# Reviewing a minibinder against an Actinomycetota nucleotidyltransferase domain

The binder covered a largely helical surface of a nucleotidyltransferase domain-containing protein from Actinomycetota. Leucines, a methionine and a proline formed a nonpolar patch, with strand-borne aspartates on one side and arginines along the rim.

Target sequence: MGSLPVTELRDLLTAHRAAVLDLLARRGAVNPRVFGSVARGDADTASDIDLLIELPGVRPGAELMAVLALAHELSELLGVKVDVVTNRLLRGGLSRAVQDDATPL

Starting binder, 64 residues in three helices: SPNFEEFNELFREYMKWNPRRARRIYENLKEIVEEDDDDDDDDDRELLRFLEEKLKELEEKLKQ

Computed backbone of the complex, before any changes:
């Protein structure tokens, strides 16, 4: 099995796990979790990677700047679109069930 | 680390990619900042005004 390159986004995250965690840690991000289509298992090559993080003690404006920078840096690292959010920035857009089903990175 | 010029480019890119989420983020930040009486919020208020202007520009373009 797997004589062809693996294109699943979960495998991409696994292959780059250390670099992803390093980028997150450099900006003080903790508790990274995957949600959305990757977490549900229905992602394809056009899908985004949705990442939920925490940025404790960061002012709201600085939090937005950090998540945008992380989204850009992670997208460059992985070669696919990565969206980075926090509960505060996407409040009302994440259901309790989605948060419970989010998978630790 | 990002400066205002880099942030501006990153936010424009985000708005093109996911304008609905960009609008939701702006609305959430506005609620948080407006509920906070902290004097240190001037930078956050300036950021909100910038975001509002950029979102209005993009949303107007999308109507065409």
């Amino acid at each position: 099995m797997g004589s062809l390159p693996v294109t699943e986004l979960r495998d991409l995250l696994t292959a780059h796990r250390a670099a992803v965690l390093d980028l997150l840690a450099r900006r003080g991000a903790v508790n990274p979790r995957v949600f959305g289509s990757v977490a549900r298992g229905d992602a394809d090559t056009a899908s985004d990677i949705d990442l939920l993080i925490e940025l404790p003690g960061v002012r709201p404006g600085a939090e937005l700047m950090a998540v945008l920078a992380l989204a850009h840096e992670l997208s460059e690292l992985l070669g696919v679109k990565v969206d980075v959010v926090t509960n505060r920035l996407l409040r009302g857009g994440l259901s309790r069930a989605v948060q419970d089903d989010a998978t630790p990175l | 680390s990002p400066n205002f010029e880099e942030f501006n480019e990153l936010f424009r890119e985000y708005m093109k990619w996911n304008p609905r989420r960009a609008r939701r983020i702006y609305e959430n930040l506005k609620e948080i900042v407006e509920e906070d009486d902290d004097d240190d919020d001037d930078d956050d208020r300036e950021l909100l005004r910038f975001l509002e202007e950029k979102l209005k520009e993009l949303e107007e373009k999308l109507k065409q």

All structures were computed, and every gain or loss of binding was a prediction, with nothing measured.

In the starting model, the binder's first helix laid Phe7, Leu10, Phe11 and Tyr14 along the target helix bearing Leu64, Met65 and Leu68. The second helix reached from target Asp50 and Asp83 past Leu89 to Pro60, and the third met target Arg59, Gly61 and Leu64. Each design was made from, and compared with, the best one so far, called the reference.

## E31V/L47V/L51I

The complex with the binder bearing E31V/L47V/L51I was predicted to be tighter than the starting one. In the binder's third helix, Val47 and Ile51 kept their predecessors' contacts with target Gly61 and Leu64. In the second, Val31 gave up the glutamate's salt bridge to target Arg91. Elsewhere, binder Pro2 settled against target Met65 and binder Asn28 against target Leu89. Better overall seating may have outweighed the lost charge pair, but no single mutation could be credited. This design became the reference.

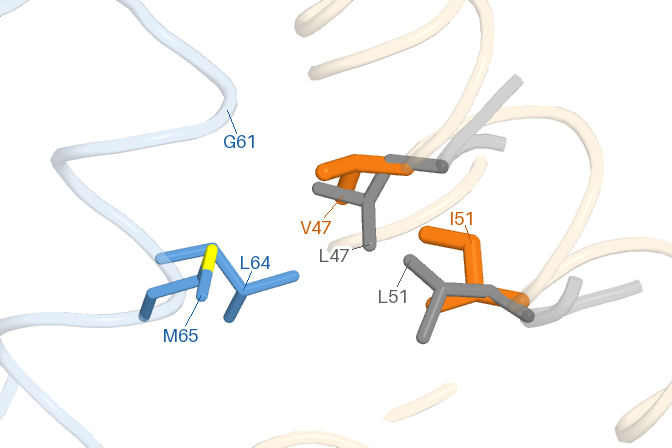
L47V and L51I near target Gly61, Leu64 and Met65, with old side chains gray, new ones orange and target residues blue. Each close-up shows one of several predicted models, with close polar atoms joined by dashes; the text counts only contacts that most of the models share.

## V33Y

With the reference as the baseline, V33Y lowered predicted affinity. Val33, in the binder's second helix, had no stable partner on the target. Tyrosine reached target Pro60 and hydrogen-bonded to the Gly61 backbone, while binder Asn28 lost its packing against target Leu89. Accommodating the ring may have cost more than its contacts returned, and the mutation was dropped.

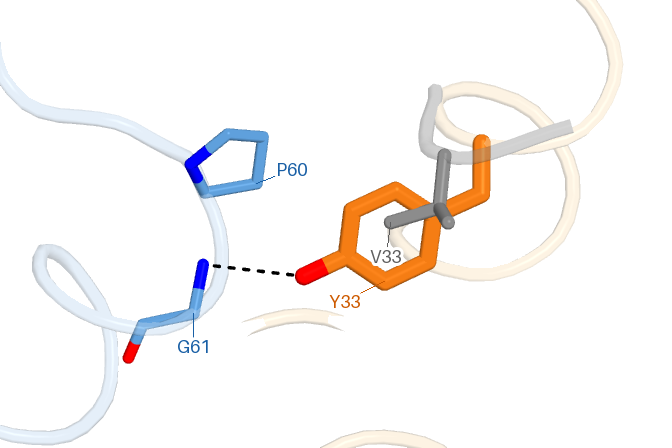
V33Y beside target Pro60 and Gly61.

## R24E

The prediction for R24E placed it below the reference. Arg24, in the binder's second helix, had rested on target Leu90 and Gly93. Glutamate only grazed that stretch, and binder Asn28 lost its hydrogen bond to the backbone of target Arg91. The shorter, acidic side chain probably covered this surface less well than the long arginine, which was retained.

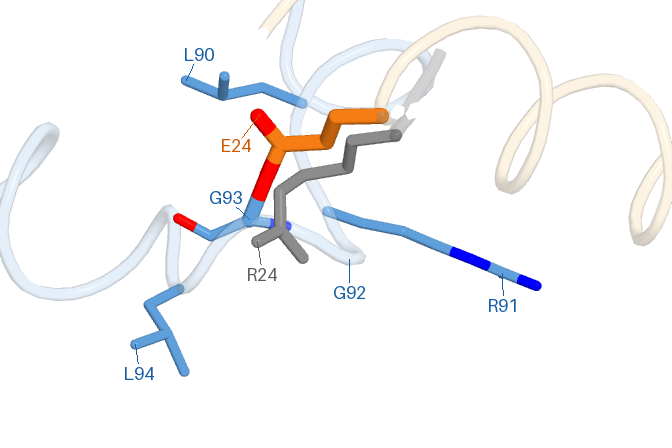
R24E with the target segment from Leu90 to Leu94.

## F11Y/W17F/D38S

The binder bearing F11Y/W17F/D38S was expected to form a far looser complex than the reference. In its first helix, Trp17 had hydrogen-bonded to target Asp48 and lain against Asp48, Lys81 and Asp83. Phenylalanine, smaller and without the indole NH, kept only Lys81. Binder Tyr11 brushed target Leu68 where phenylalanine had packed, and loop position 38 made no lasting contact in either form. Losing the indole was a plausible cause, though it was not tested alone. None of these mutations was kept.

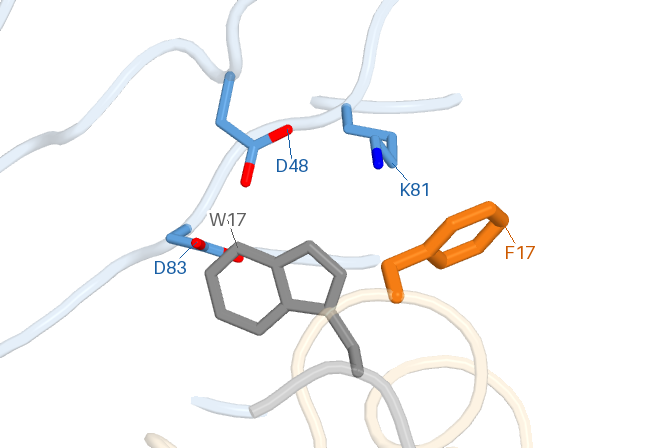
W17F beside target Asp48, Lys81 and Asp83.

## R21I/I32D/D38E

Relative to the reference, R21I/I32D/D38E sharply reduced computed affinity. In the binder's second helix, Arg21 had formed a salt bridge with target Asp83 and touched Leu90, while Ile32 had sat against target Pro60 and Arg88. Binder Asp38 had no steady partner. The mutant could not be placed reliably, so its contacts were unknown. Removing a charge pair and putting a carboxylate beside a proline ring could each have hurt. The reference stood.

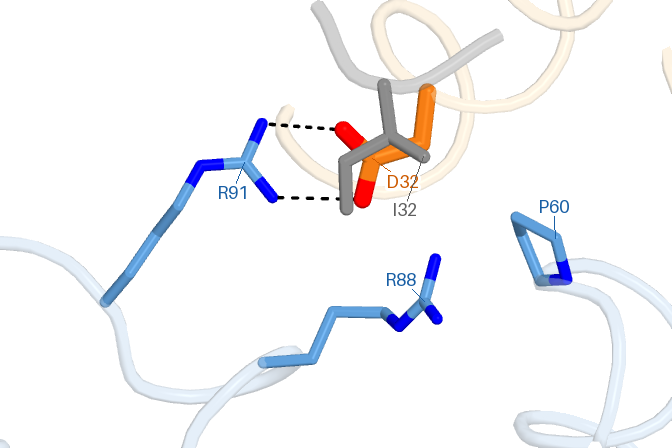
I32D near target Pro60, Arg88 and Arg91.

## R24G

Modelling put R24G below the reference. Glycine lost the contacts of binder Arg24 with target Leu90 and Gly93, and packing also lapsed between binder Tyr14 and target Asp83, and between binder Asp41 and target Arg59. Taken with R24E, this suggested that losing the arginine's reach mattered even without charge reversal. Glycine may also have weakened the helix. Arg24 stayed.

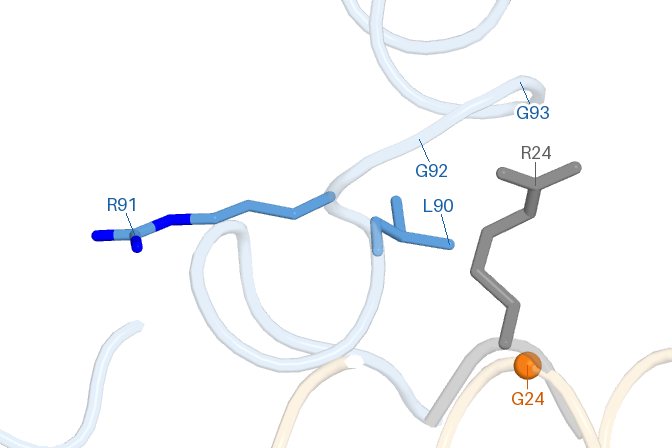
R24G with target Leu90, Arg91, Gly92 and Gly93.

## Y14I/R24Y/I32M

With Y14I/R24Y/I32M, the complex was predicted to be much looser than with the reference. Tyr14, in the binder's first helix, had spanned target Leu68 and Asp83. Binder Arg24 had covered target Leu90 and Gly93, and binder Ile32 had met target Pro60 and Arg88. No dependable bound arrangement emerged, and with all these sites reshaped together, the loss could not be assigned to any one. The design was set aside.

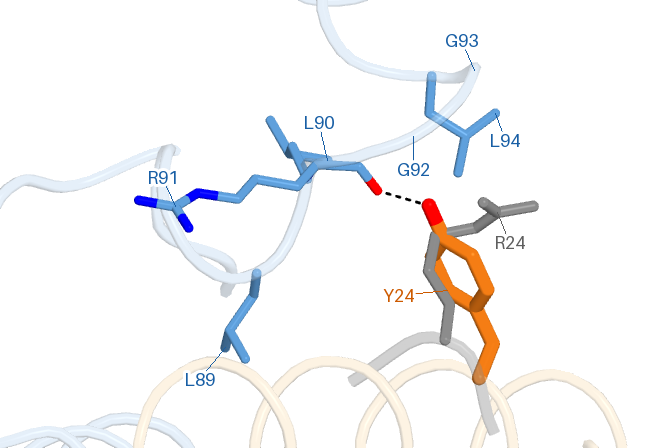
R24Y with the target segment from Leu89 to Leu94.

## L29V

Against the reference baseline, L29V decreased expected affinity. Leu29, in the binder's second helix, had leaned on target Pro60, whereas valine only skimmed Pro60 and Leu89. A new contact between binder Val47 and target Met65 did not compensate. Valine branches next to the backbone, which may have suited this helical site poorly. It was not carried forward.

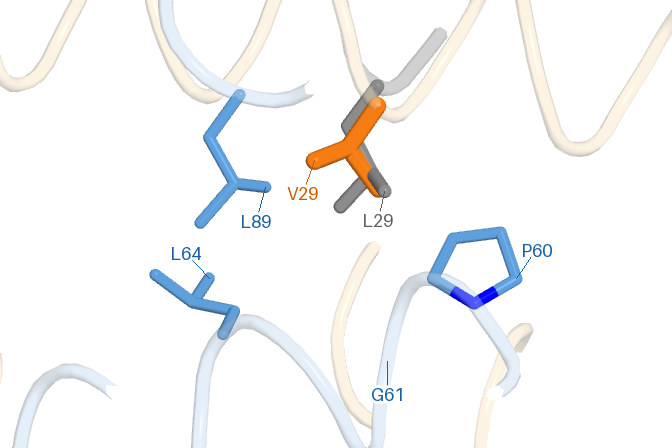
L29V among target Pro60, Gly61, Leu64 and Leu89.

## P2F

P2F came out about level with the reference in predicted binding. In the binder's N-terminal loop, phenylalanine kept the proline's contact with target Met65 and added Gly61. Binder Glu6 and Glu13 picked up target Met65 and His72, respectively, but binder Ile25 and Ile51 let go of target Leu89 and Leu64. The gains and losses may have cancelled, and the reference kept Pro2.

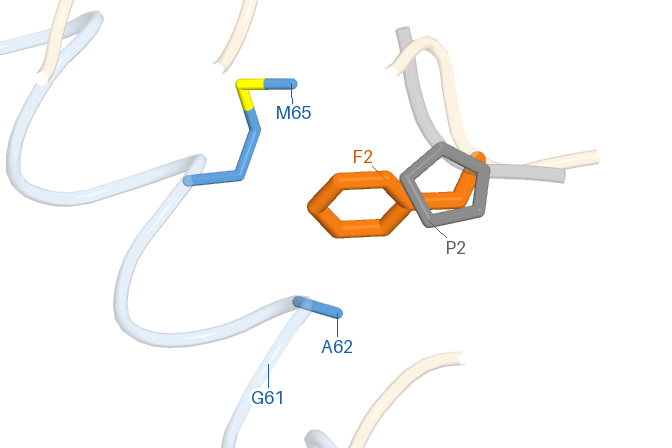
P2F beside target Gly61, Ala62 and Met65.

## Y14N

The modelled complex bearing Y14N was far looser than that of the reference. The ring of binder Tyr14 had lain across target Leu68 and Asp83, and with asparagine no trustworthy placement was found. Tyrosine offers a nonpolar face and a polar tip, a combination suited to a boundary between leucine and aspartate. A short amide presumably could not span it. Tyr14 was retained.

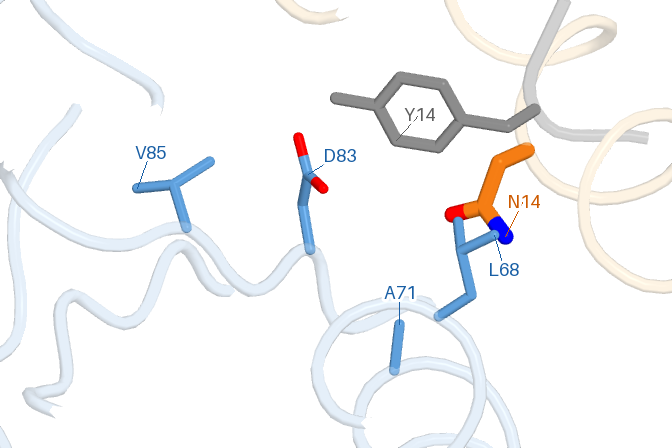
Y14N near target Leu68, Ala71, Asp83 and Val85.

## D44Y

Compared with the reference, D44Y greatly lowered predicted affinity. Asp44, in the binder's third helix, had made a salt bridge to target Arg59 and a hydrogen bond to the Gly61 backbone. Tyrosine instead lay over target Gly61, Ala62 and Met65 and bonded to the Ala62 backbone, while binder Pro2, Val47 and Ile51 lost their packing on the target. A small carboxylate suits the start of a helix flanked by arginine, and the ring probably both removed that match and displaced its neighbours. The mutation was dropped.

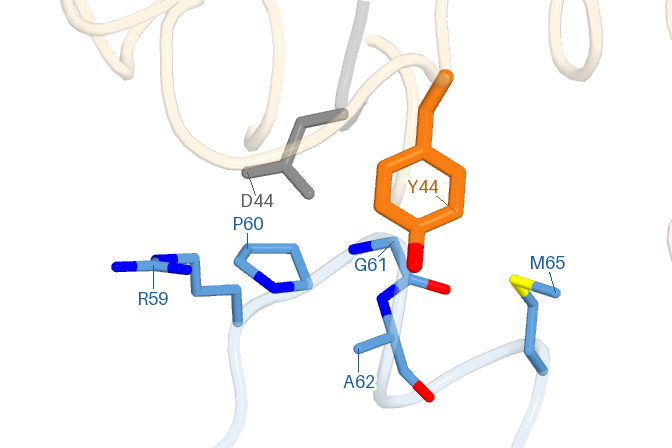
D44Y with target Arg59, Pro60, Gly61, Ala62 and Met65.

## F7I/W17Y/R24Q

Computation placed F7I/W17Y/R24Q far below the reference. Phe7, in the binder's first helix, had covered target Leu64, Met65 and Leu68. Binder Trp17 had engaged target Asp48, Lys81 and Asp83, and binder Arg24 had met target Leu90 and Gly93. Each replacement was smaller, so lost coverage was a reasonable guess, but the mutant's position was too uncertain to confirm it. The reference was unchanged.

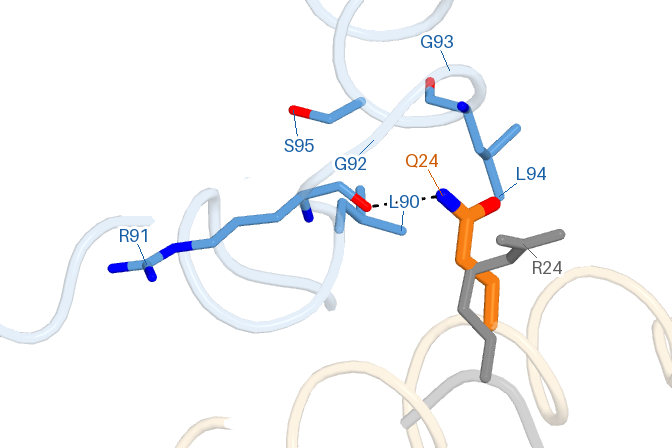
R24Q with the target segment from Leu90 to Ser95.

## L29Y

The binder bearing L29Y was predicted to hold the target more loosely than the reference did. Tyrosine kept the leucine's contact with target Pro60, added Gly61 and Leu64, and hydrogen-bonded to the Gly61 backbone. Along the same binder helix, however, Arg24 lost target Leu90 and Ile25 lost target Leu89. As with V33Y, a large ring near target Pro60 may have shifted the helix unfavorably. It was not kept.

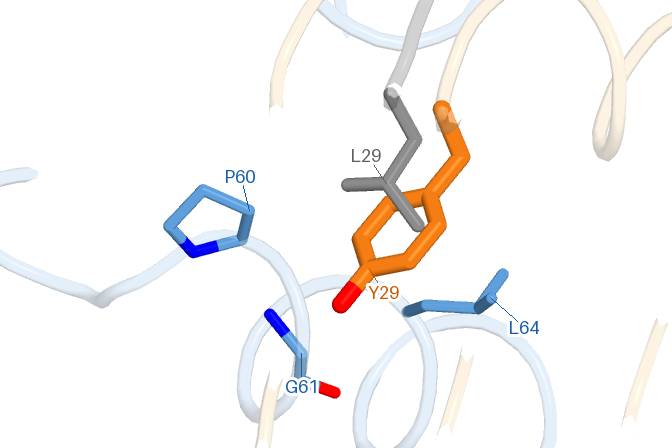
L29Y beside target Pro60, Gly61 and Leu64.

## I25K

With the reference as the baseline, I25K cut computed affinity steeply. Ile25, in the binder's second helix, had nestled against target Leu64 and Leu89. Lysine kept Leu89 and gained a salt bridge to target Asp83 and a hydrogen bond to the Val84 backbone. It left Leu64, though, while binder Phe11 lost target Leu68, and binder Arg21 and Arg24 lost target Leu90. The new polar bonds probably did not repay the cost of burying a charge among leucines. Ile25 stayed.

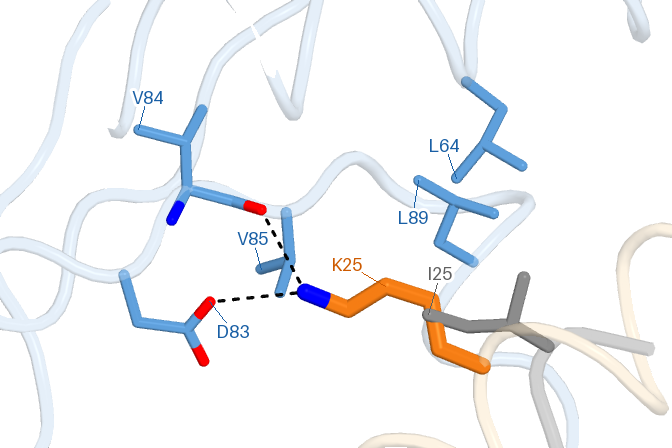
I25K among target Leu64, Asp83, Val84, Val85 and Leu89.

## Y14W

In predicted binding, Y14W fell far below the reference. Where binder Tyr14 had bridged target Leu68 and Asp83, tryptophan yielded no reliable model of the complex. Since the smaller asparagine had also fared badly, the site seemed to need tyrosine's particular shape or hydroxyl, which had hydrogen-bonding potential toward target Asp83. The reference again stood.

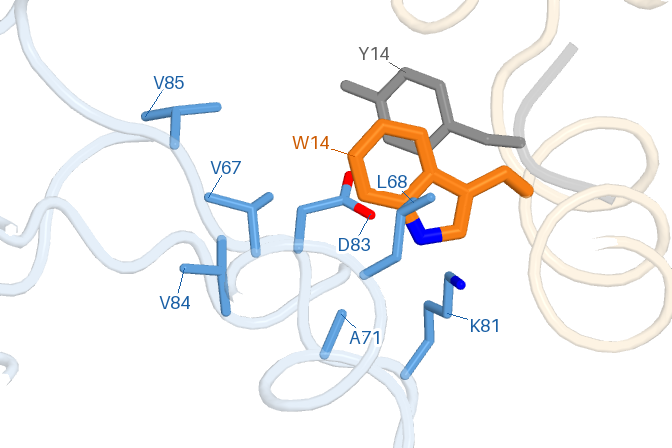
Y14W with nearby target residues, including Val67, Leu68, Lys81 and Asp83.

## L29A

The complex with the binder bearing L29A was predicted to be tighter than with the reference. Alanine exchanged the leucine's contact with target Pro60 for one with Leu64. Binder Glu6 and Leu10 gained target Met65, and binder Glu13 hydrogen-bonded to target His72, although binder Pro2, Phe11 and Arg21 lost some packing. Similar gains had accompanied L29Y and P2F, so the contacts alone did not explain the result. Alanine is smaller than leucine or tyrosine and favors helices more than valine does, which may have let the helix seat better. This design became the reference.

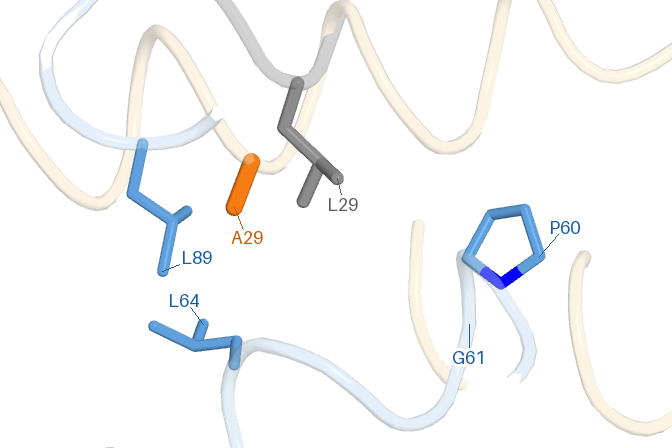
L29A among target Pro60, Gly61, Leu64 and Leu89.

## L29A/E31V/L47V/L51I

The best design overall carried L29A/E31V/L47V/L51I. It was predicted to bind far better than the starting binder, and its interface was modelled with confidence.

Final sequence: SPNFEEFNELFREYMKWNPRRARRIYENAKVIVEEDDDDDDDDDREVLRFIEEKLKELEEKLKQ

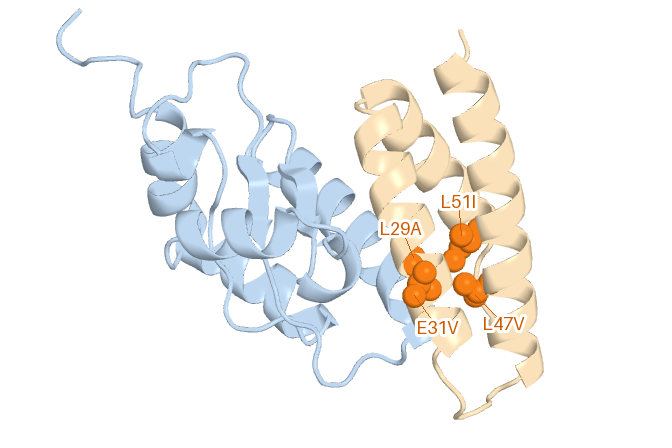
The whole final complex, with the target pale blue, the binder pale orange and the side chains of L29A/E31V/L47V/L51I as orange spheres.

## What the predictions favored on this target

The predictions favored nonpolar cover for target Leu64, Met65, Leu68 and Leu89, supplied by binder Phe7, Leu10, Ile25 and Ile51 and, in the final model, Tyr26. Binder Ile32 extended that cover to target Pro60. Single mutations gave the strongest support to three binder residues: tyrosine at 14 between target Leu68 and Asp83, a nonpolar side chain at 25, and aspartate at 44 near target Arg59, although binder Asp40 held that salt bridge in the final model. Binder position 24 did best with a long arginine, and position 29 with alanine.

At the target's acidic edge, the models favored binder Trp17 beside target Asp48 and Lys81, and binder Arg21 paired with target Asp50 and Asp83. These binder residues, like Phe7 and Ile32, were changed only in combination, so their individual importance was less certain.

The changes to avoid were tyrosines crowding target Pro60 and Gly61 from binder positions 29, 33 or 44, valine at 29, lysine at 25, glutamate or glycine at 24, and any tested replacement of Tyr14. New hydrogen bonds or salt bridges from a mutated side chain did not improve predicted binding when packing was lost around it.